An arginine juts from a loop of the target, a muconolactone isomerase domain-containing protein from Bacillales, and meets acidic side chains on a 66-residue minibinder. Beside it, the binder's second helix lies across the target's helices and strands. Every structure here is computed, and every change in binding is a model's estimate rather than a measurement.

Target sequence: MRFLVHVKIDPAASKEEIAELLPAEQTRFAELVEQGLINTFYLSHTRDEHWSLCIADSVDELKTALKSLPLYKFMKIEHTQLIDDTNQA

Starting binder: MSKEEYLDFILDLGRKMKSAKAGMAVVGHQYFIVDFIVGMSDKEVRKFMKRANALVEEMEREERLQ

Predicted starting complex, target first:
């Protein structure tokens, strides 16, 4: 299943705490990318929002993967399921 | 860590990925978070994007040689 995932960081989030978690965030995000769960990256021109194409077997798998990111608690995340290329009408 | 050190670390992490696409995804995500933490000027963003694009081109070239 394919999802467009939209992310914003909460403006009130602690920049110091985010900086402390950044190495762990980088490691976990890179693992999800290597698995093929997260691919592509689109940044808004204002640089405060991004979108990614995510591939997961279910919504629950997607949510579990996103919740495993150290910075999940500072992020507003929305997802939209896309038409599956193999799921032709 | 200085802005330059953050950006160098991000590019190093992207370089360690096995594909240019994966590298771009990692670089983009990490840049997004670092920009929130420290705030980048337009000049700093242009300099970083030039380096990031050069990394992707290098990785694509290496993929073609494999």
């Amino acid at each position: 299943m394919r999802f467009l995932v939209h992310v914003k960081i909460d403006p009130a989030a602690s920049k110091e705490e985010i900086a402390e978690l950044l190495p762990a965030e980088q490691t976990r995000f890179a693992e999800l990318v290597e698995q093929g769960l997260i691919n592509t990256f689109y940044l808004s021109h204002t640089r405060d929002e991004h979108w990614s194409l995510c591939i997961a077997d279910s919504v629950d798998e997607l949510k579990t993967a996103l919740k495993s990111l150290p910075l999940y608690k500072f992020m507003k995340i929305e997802h939209t399921q896309l038409i599956d290329d193999t799921n032709q009408a | 860590m200085s802005k330059e050190e953050y950006l160098d670390f991000i590019l190093d992490l992207g370089r360690k990925m096995k594909s240019a696409k994966a590298g771009m995804a990692v670089v983009g995500h990490q840049y997004f978070i670092v920009d929130f933490i420290v705030g980048m000027s337009d000049k700093e963003v242009r300099k970083f994007m030039k380096r990031a694009n050069a990394l992707v081109e290098e990785m694509e070239r290496e993929e073609r040689l494999q």

Residues belong to the binder unless identified as the target's.

## Mutant 1

Ile33 rests against target Leu22, Glu25 and Leu71, while Asp35 forms a salt bridge with that arginine, target Arg47. How would you rate I33E+D35P as a modification to binding?

Prediction: Very harmful, most likely. No reliable bound arrangement emerges, so there are no contacts to read. A charge among leucines and a proline within a helix are both plausible causes. The start remains the running best.

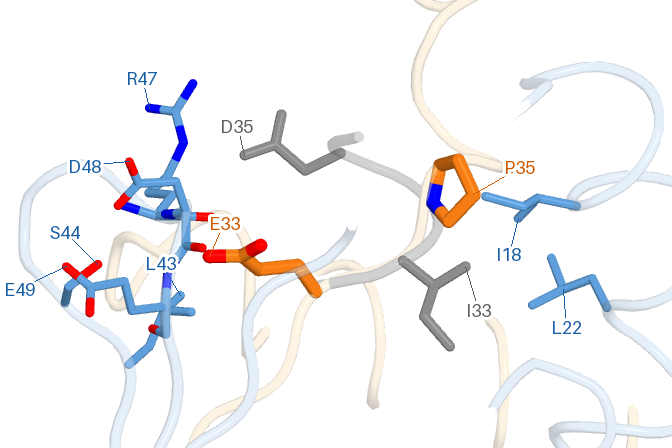
I33E+D35P overlaid on the earlier pose near target Leu22 and Arg47, with old side chains gray, new ones orange and target residues blue. Dashes in these pictures mark polar contacts in a single prediction; some don't hold up in repeat predictions, and the text doesn't count them.

## Mutant 2

Phe36 nestles among target Ile9, Pro11, Ala13, Lys15 and Ile18; loop residue Met40 makes a backbone hydrogen bond to target Arg47. Which label fits F36A+M40F: beneficial, detrimental or neutral?

Prediction: Detrimental. Phe40 keeps the backbone bond, but Ala36 only grazes target Ile9 and Lys15. The vacated hydrophobic pocket is the likelier cost. Neither mutation is kept.

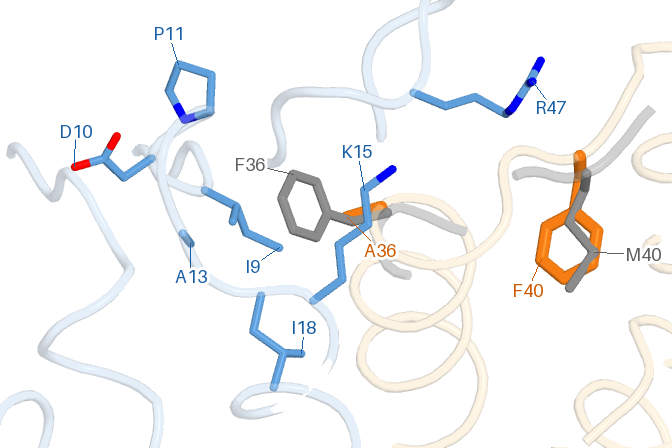
F36A+M40F beside target Ile9, Lys15, Ile18 and Arg47.

## Mutant 3

Leu13, in the first helix, touches target Gln26, and loop residue Lys18 makes a backbone hydrogen bond to target Glu34. Is L13N+K18Y favourable or unfavourable for binding?

Prediction: Neither; it looks neutral. Asn13 still meets target Gln26, while Tyr18 lies against target Glu34 and bonds to the backbone of target Val33. The trade seems even, and the start stays.

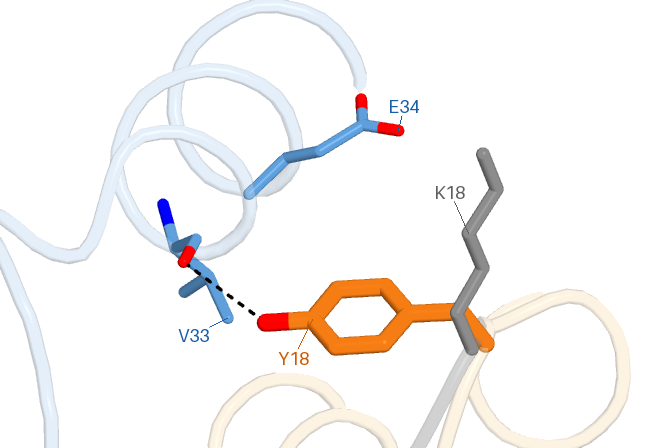
K18Y beside target Val33 and Glu34.

## Mutant 4

Phe9, in the first helix, scarcely reaches target Gln26. His29, in the second, hydrogen-bonds to target Glu25 and touches target Phe29 and Phe41. Could you tell me whether F9Q+H29Y loses or gains affinity relative to the running best?

Prediction: It gains affinity. Gln9 hydrogen-bonds to target Gln26, and Tyr29 keeps the bond to target Glu25 while reaching target His50 and Met75. Either the new polar pairing or the longer aromatic side chain could be responsible. This becomes the running best.

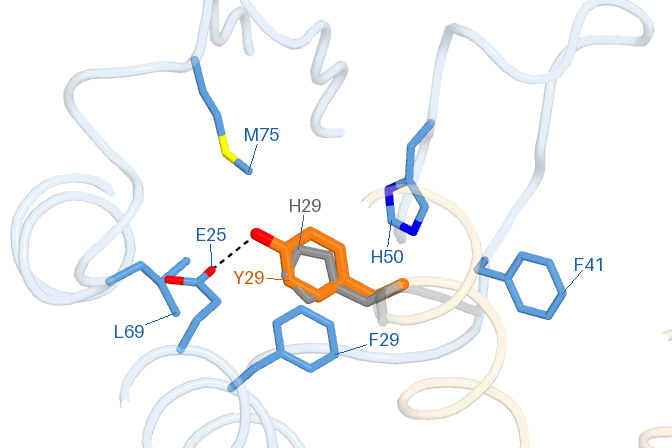
H29Y among target Glu25, Phe29, His50 and Met75.

## Mutant 5

In the second helix, Ala25 touches target Val33 and Gln30 lies against target Gln26. Does A25G+Q30L make the association less stable?

Prediction: Yes, association becomes less stable. Leu30 still meets target Gln26, but Gly25 hardly touches the target. Glycine may loosen the helix, and leucine offers a polar neighbour no side-chain hydrogen bond. Both are dropped.

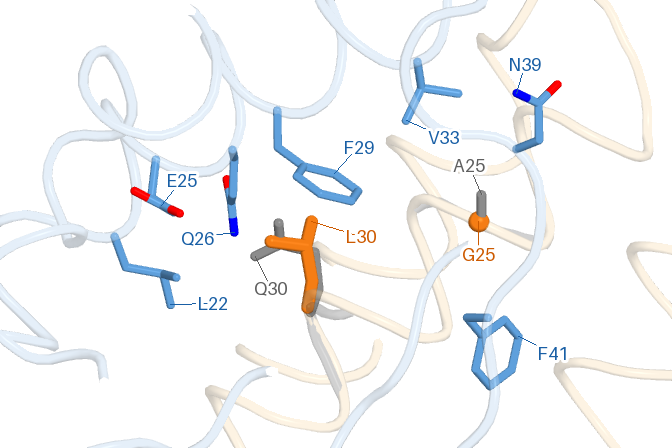
A25G+Q30L near target Gln26, Phe29 and Val33.

## Mutant 6

Gln9 hydrogen-bonds to target Gln26, and Phe36 fills the pocket around target Ile9 and Ile18. How would you rate Q9L+F36M?

Prediction: Very harmful, most likely. Leu9 finds no lasting partner, and Met36 retains only target Ile9. Losing a hydrogen bond and much of the pocket contact together may explain the large drop. The running best stands.

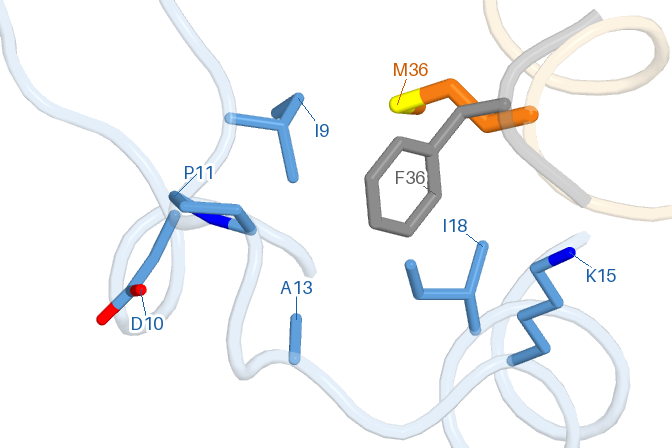
F36M among target Ile9, Pro11, Ala13, Lys15 and Ile18.

## Mutant 7

Tyr29 bonds to target Glu25 and contacts target Phe29, His50 and Met75; Gln30 touches target Gln26. Is Y29N+Q30Y beneficial, detrimental or neutral?

Prediction: Strongly detrimental. Asn29 keeps only target Phe29, probably being too short to reach the rest. Tyr30 spreads over target Leu22 and Gln26, perhaps displacing Gln9, whose hydrogen bond disappears. Neither is carried forward.

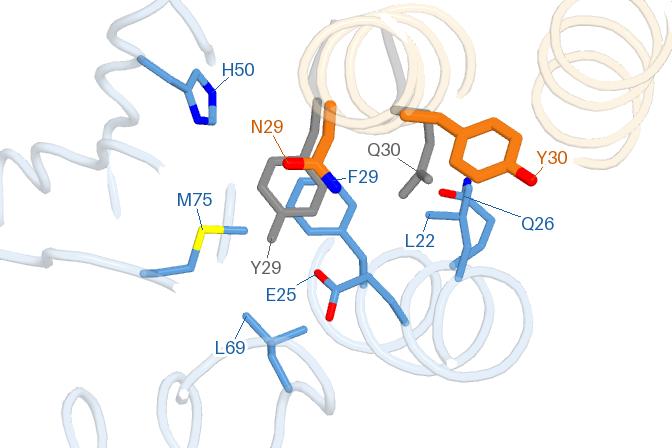
Y29N+Q30Y near target Leu22, Glu25, Gln26 and Phe29.

## Mutant 8

Ala25 sits against target Val33, and Asp35 pairs with target Arg47. Is A25S+D35V favourable or unfavourable for binding?

Prediction: Highly unfavourable. Ser25 adds a hydrogen bond to the backbone of target Asn39. Val35 touches target Arg47 but cannot balance its charge, and Tyr31 loses its hydrogen bond to that arginine too. The missing salt bridge is the leading suspect, and the pair is discarded.

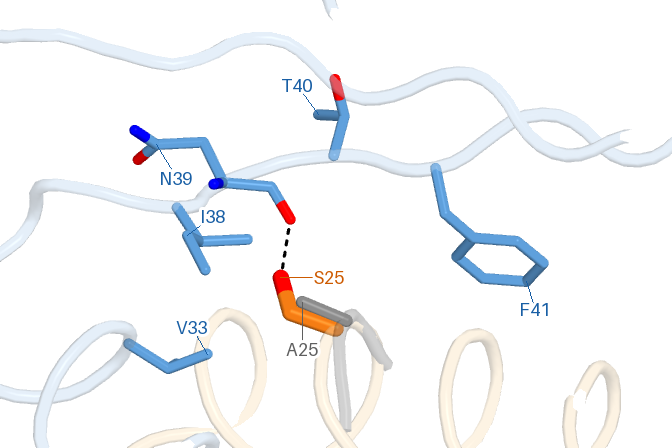
A25S beside target Val33 and Asn39.

## Mutant 9

Lys18 contacts target Glu34, while Phe32 sits among target Val7, Ile9, Leu43, Asp48, Glu49 and His50. Would you tell me whether K18H+F32L loses or gains affinity?

Prediction: It loses a great deal of affinity. His18 adds a hydrogen bond to target Glu34, but Leu32 no longer reaches target Val7 or Glu49. Leucine probably underfills a space suited to a broad ring. The running best is unchanged.

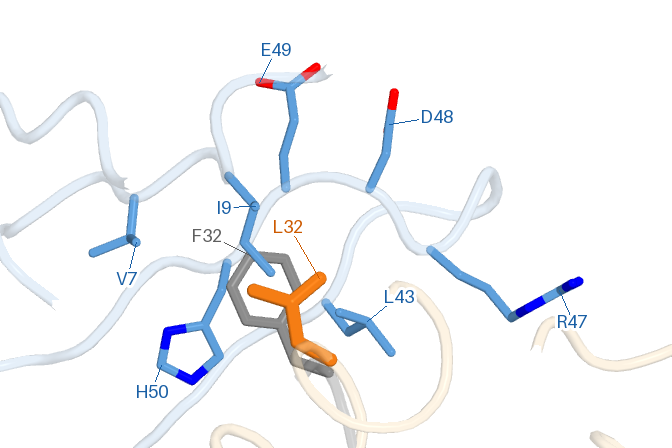
F32L among target Val7, Ile9, Leu43 and His50.

## Mutant 10

Asp35 and Met40 both hold target Arg47, by a salt bridge and a backbone hydrogen bond respectively. Does D35Y+M40Y make the association less stable?

Prediction: Yes, far less stable. The binder cannot be placed with confidence, so contacts offer no explanation. Removing a countercharge while crowding the arginine with rings could be the trouble. Both mutations are dropped.

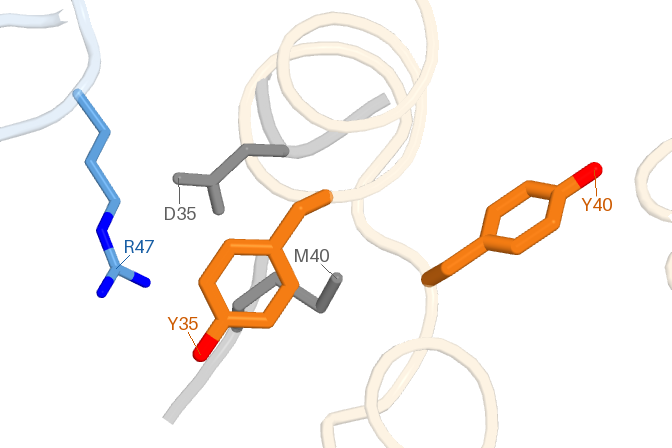
D35Y+M40Y beside target Arg47.

## Mutant 11

Gln30 touches target Gln26. Tyr31 lies against target Leu43 and Arg47, hydrogen-bonding to the latter. How would you rate Q30N+Y31L?

Prediction: Beneficial, most likely. Asn30 hydrogen-bonds to target Gln26, while Leu31 merely brushes target Leu43. The shorter amide may be better placed for bonding, though its effect is not isolated, and the tyrosine's contacts appear dispensable. This is the new running best.

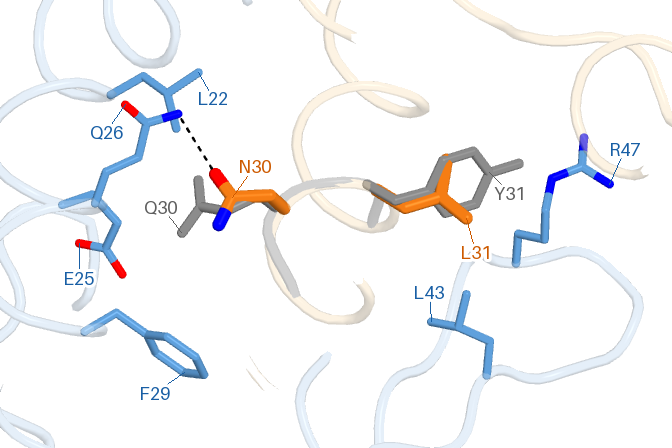
Q30N+Y31L near target Gln26, Leu43 and Arg47.

## Mutant 12

Ala25 meets target Val33; Tyr29 contacts target Glu25, Phe29, His50 and Met75. Which label suits A25I+Y29H: beneficial, detrimental or neutral?

Prediction: Strongly detrimental. No dependable complex emerges, leaving the cause unclear. These positions sit a helical turn apart, so enlarging one while shrinking the other might upset how that face settles. The running best holds.

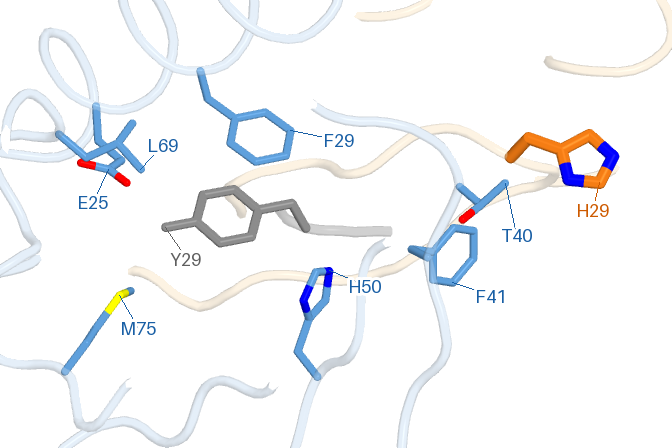
Y29H overlaid on the earlier pose near target Glu25, Phe29 and His50.

## Mutant 13

Lys18 contacts target Glu34, and Ile37, late in the second helix, rests on target Ile18 and Ala19. Is K18Y+I37E favourable or unfavourable?

Prediction: Unfavourable. Tyr18 makes the same contacts as in the neutral third mutant, while Glu37 keeps only target Ala19. Suspicion therefore falls on placing a charge against a hydrophobic patch. Neither is kept.

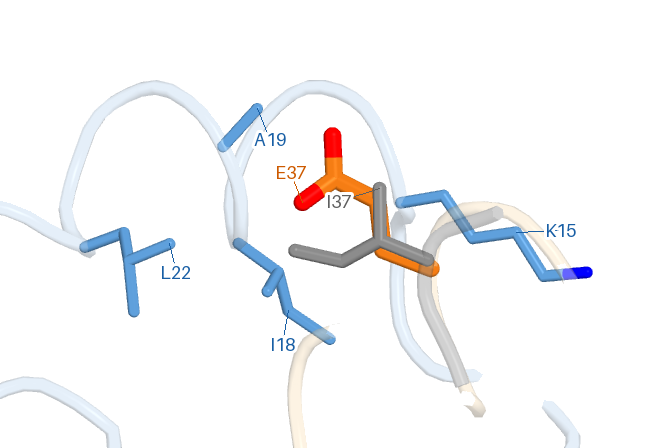
I37E beside target Ile18 and Ala19.

## Mutant 14

Loop residue Met17 lies across target Ala30, Val33 and Glu34, and Ala25 shares that valine. Can you tell me whether M17R+A25K loses or gains affinity?

Prediction: It loses affinity. Arg17 retains only target Ala30, although Lys25 reaches target Asn39 and bonds to the backbone of target Ile38. Reduced packing from the loop, or new positive charges close together, may outweigh that bond. The pair is set aside.

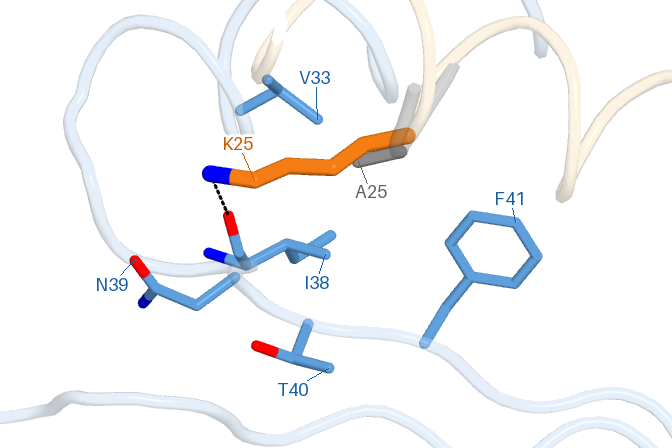
A25K near target Val33, Ile38 and Asn39.

## Mutant 15

Ala25 touches target Val33; Phe36 contacts target Ile9, Ala13, Lys15 and Ile18. Does A25Q+F36L make the association less stable?

Prediction: No, stability is about the same. Leu36 keeps only target Ile9, but Gln25 reaches target Thr40 and hydrogen-bonds to the backbone of target Ile38 and Asn39. A gain at one end of the helix may offset a loss at the other. The running best stays.

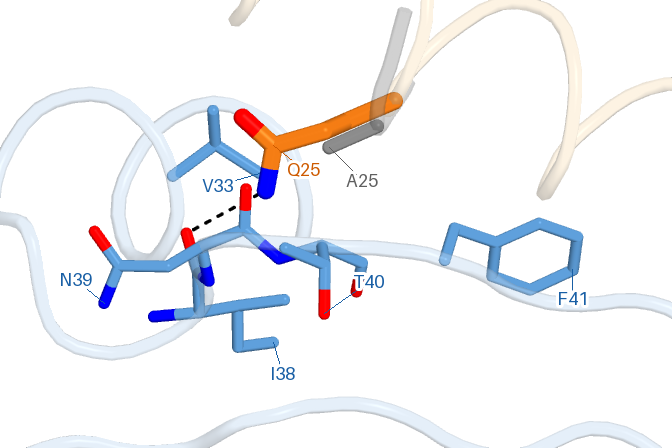
A25Q near target Val33, Ile38, Asn39 and Thr40.

## Mutant 16

Ala25 contacts target Val33, while Gly28, a turn along, only skims target Phe41, Leu43 and His50. How would you rate A25I+G28L?

Prediction: Beneficial, most likely. Ile25 settles against target Phe29 and Phe41, and Leu28 covers target Phe41 and Leu43. Lys21 also gains a bond to the backbone of target Asn39. The pair probably fills a hydrophobic gap; since A25I fares badly alongside Y29H, its value may depend on its neighbours. Both mutations enter the running best.

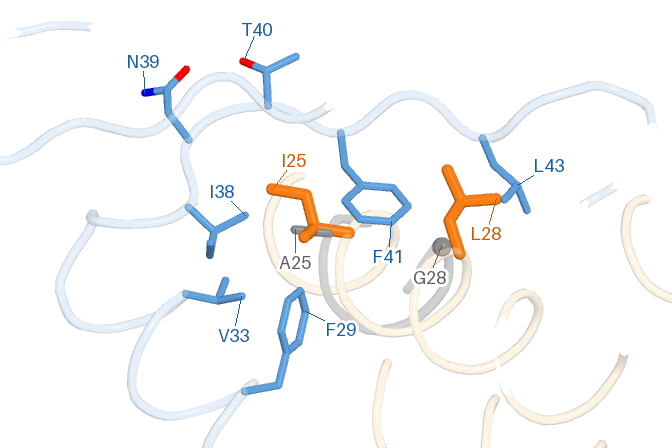
A25I+G28L near target Phe29, Phe41 and Leu43.

## Mutant 17

Tyr29 bonds to target Glu25 and touches target Phe29, Phe41 and His50. Arg46, in the third helix, has no consistent target partner. Is Y29H+R46E beneficial, detrimental or neutral?

Prediction: Neutral. His29 preserves those contacts except target His50, and Glu46 remains unengaged. Ile25 with His29 is tolerated here, unlike in the twelfth mutant, perhaps because Leu28 now supports the helix. Neither mutation is adopted.

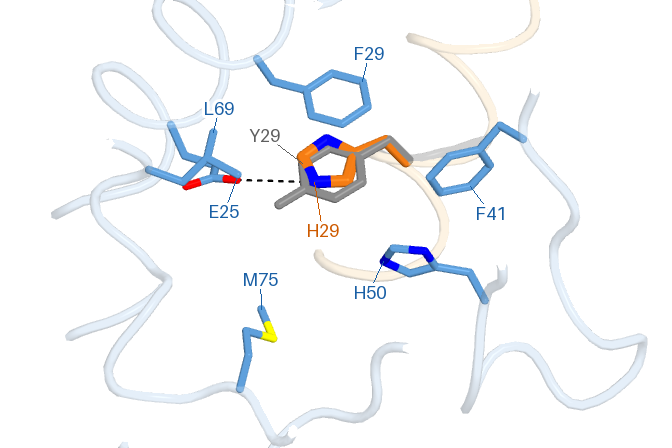
Y29H among target Glu25, Phe29, Phe41 and His50.

## Mutant 18

Gln9 hydrogen-bonds to target Gln26, and Tyr29 to target Glu25. Could you tell me whether Q9N+Y29R loses or gains affinity?

Prediction: Neither gain nor loss. Asn9 keeps the bond. Arg29 forms a salt bridge with target Glu25, bonds to target His50 and lies along target Phe29 and Phe41. Its long body and polar tip apparently stand in for tyrosine. The running best remains.

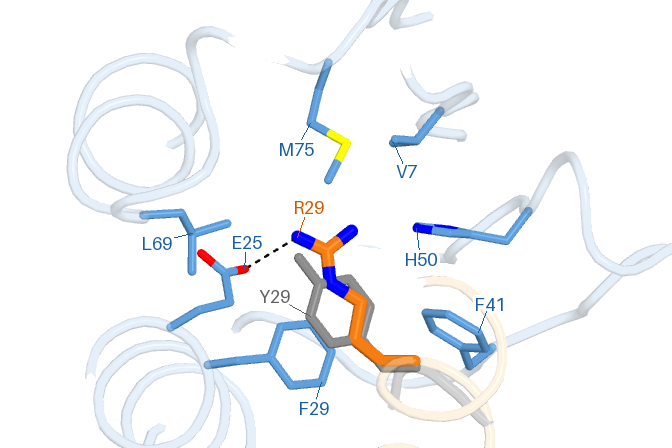
Y29R among target Glu25, Phe29, Phe41 and His50.

## Mutant 19

Met17 spans target Ala30, Val33 and Glu34, and Asn30 hydrogen-bonds to target Gln26. Does M17R+N30D make the association less stable?

Prediction: No, stability is about the same. Arg17 gives up target Val33 but forms a salt bridge with target Glu34. Asp30 still bonds to target Gln26, though Gln9 no longer does. Gains and losses seem to cancel, and neither mutation is kept.

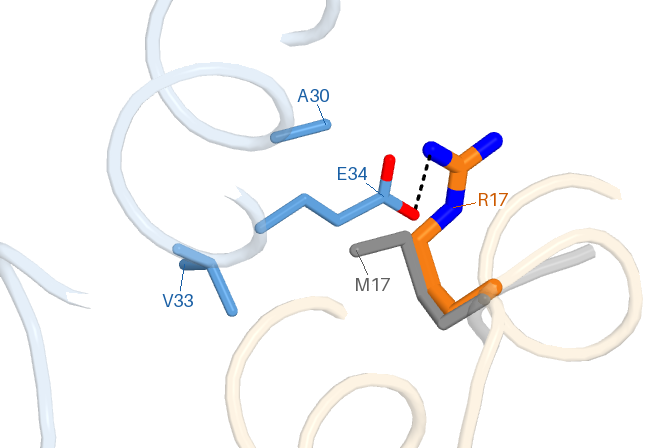
M17R beside target Ala30, Val33 and Glu34.

## What the target wants

The best design overall is the sixteenth mutant, carrying F9Q+A25I+G28L+H29Y+Q30N+Y31L. It is predicted to bind far better than the start, with a confidently modelled interface.

Final binder: MSKEEYLDQILDLGRKMKSAKAGMIVVLYNLFIVDFIVGMSDKEVRKFMKRANALVEEMEREERLQ

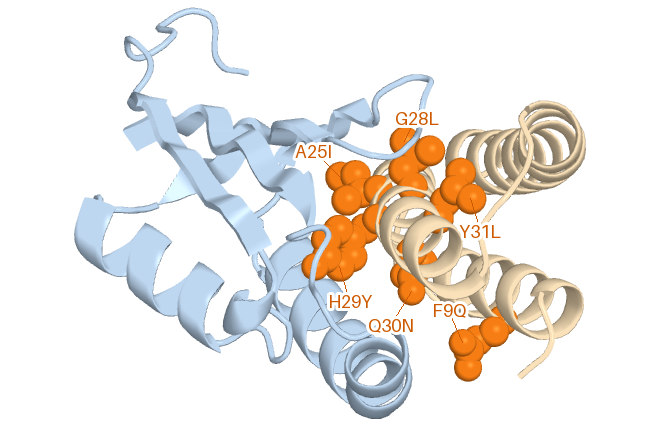
The whole final complex, with the target pale blue, the binder pale orange and side chains that differ from the start as orange spheres.

Because mutations come in pairs, advice about single positions is inference. The predictions favour a hydrophobic face on the second helix: Ile25 and Leu28 together over target Phe41, phenylalanines at 32 and 36 around target Ile9, and Ile33 and Ile37 against the target helix bearing Ile18 and Leu22.

Around that face, they favour well-placed polar groups. Position 29 suits a side chain that both bonds to target Glu25 and lies against the nearby rings: tyrosine, or histidine or arginine once Leu28 is present. Amides at 9 and 30 suit target Gln26, while Asp35 and Asp42 answer the charge of target Arg47.

The predictions argue against replacing Asp35, putting charges at 33 or 37, shortening position 29 to asparagine, or shrinking Phe32. Shrinking Phe36 is also risky, breaking even only when leucine there comes with new hydrogen bonds from Gln25.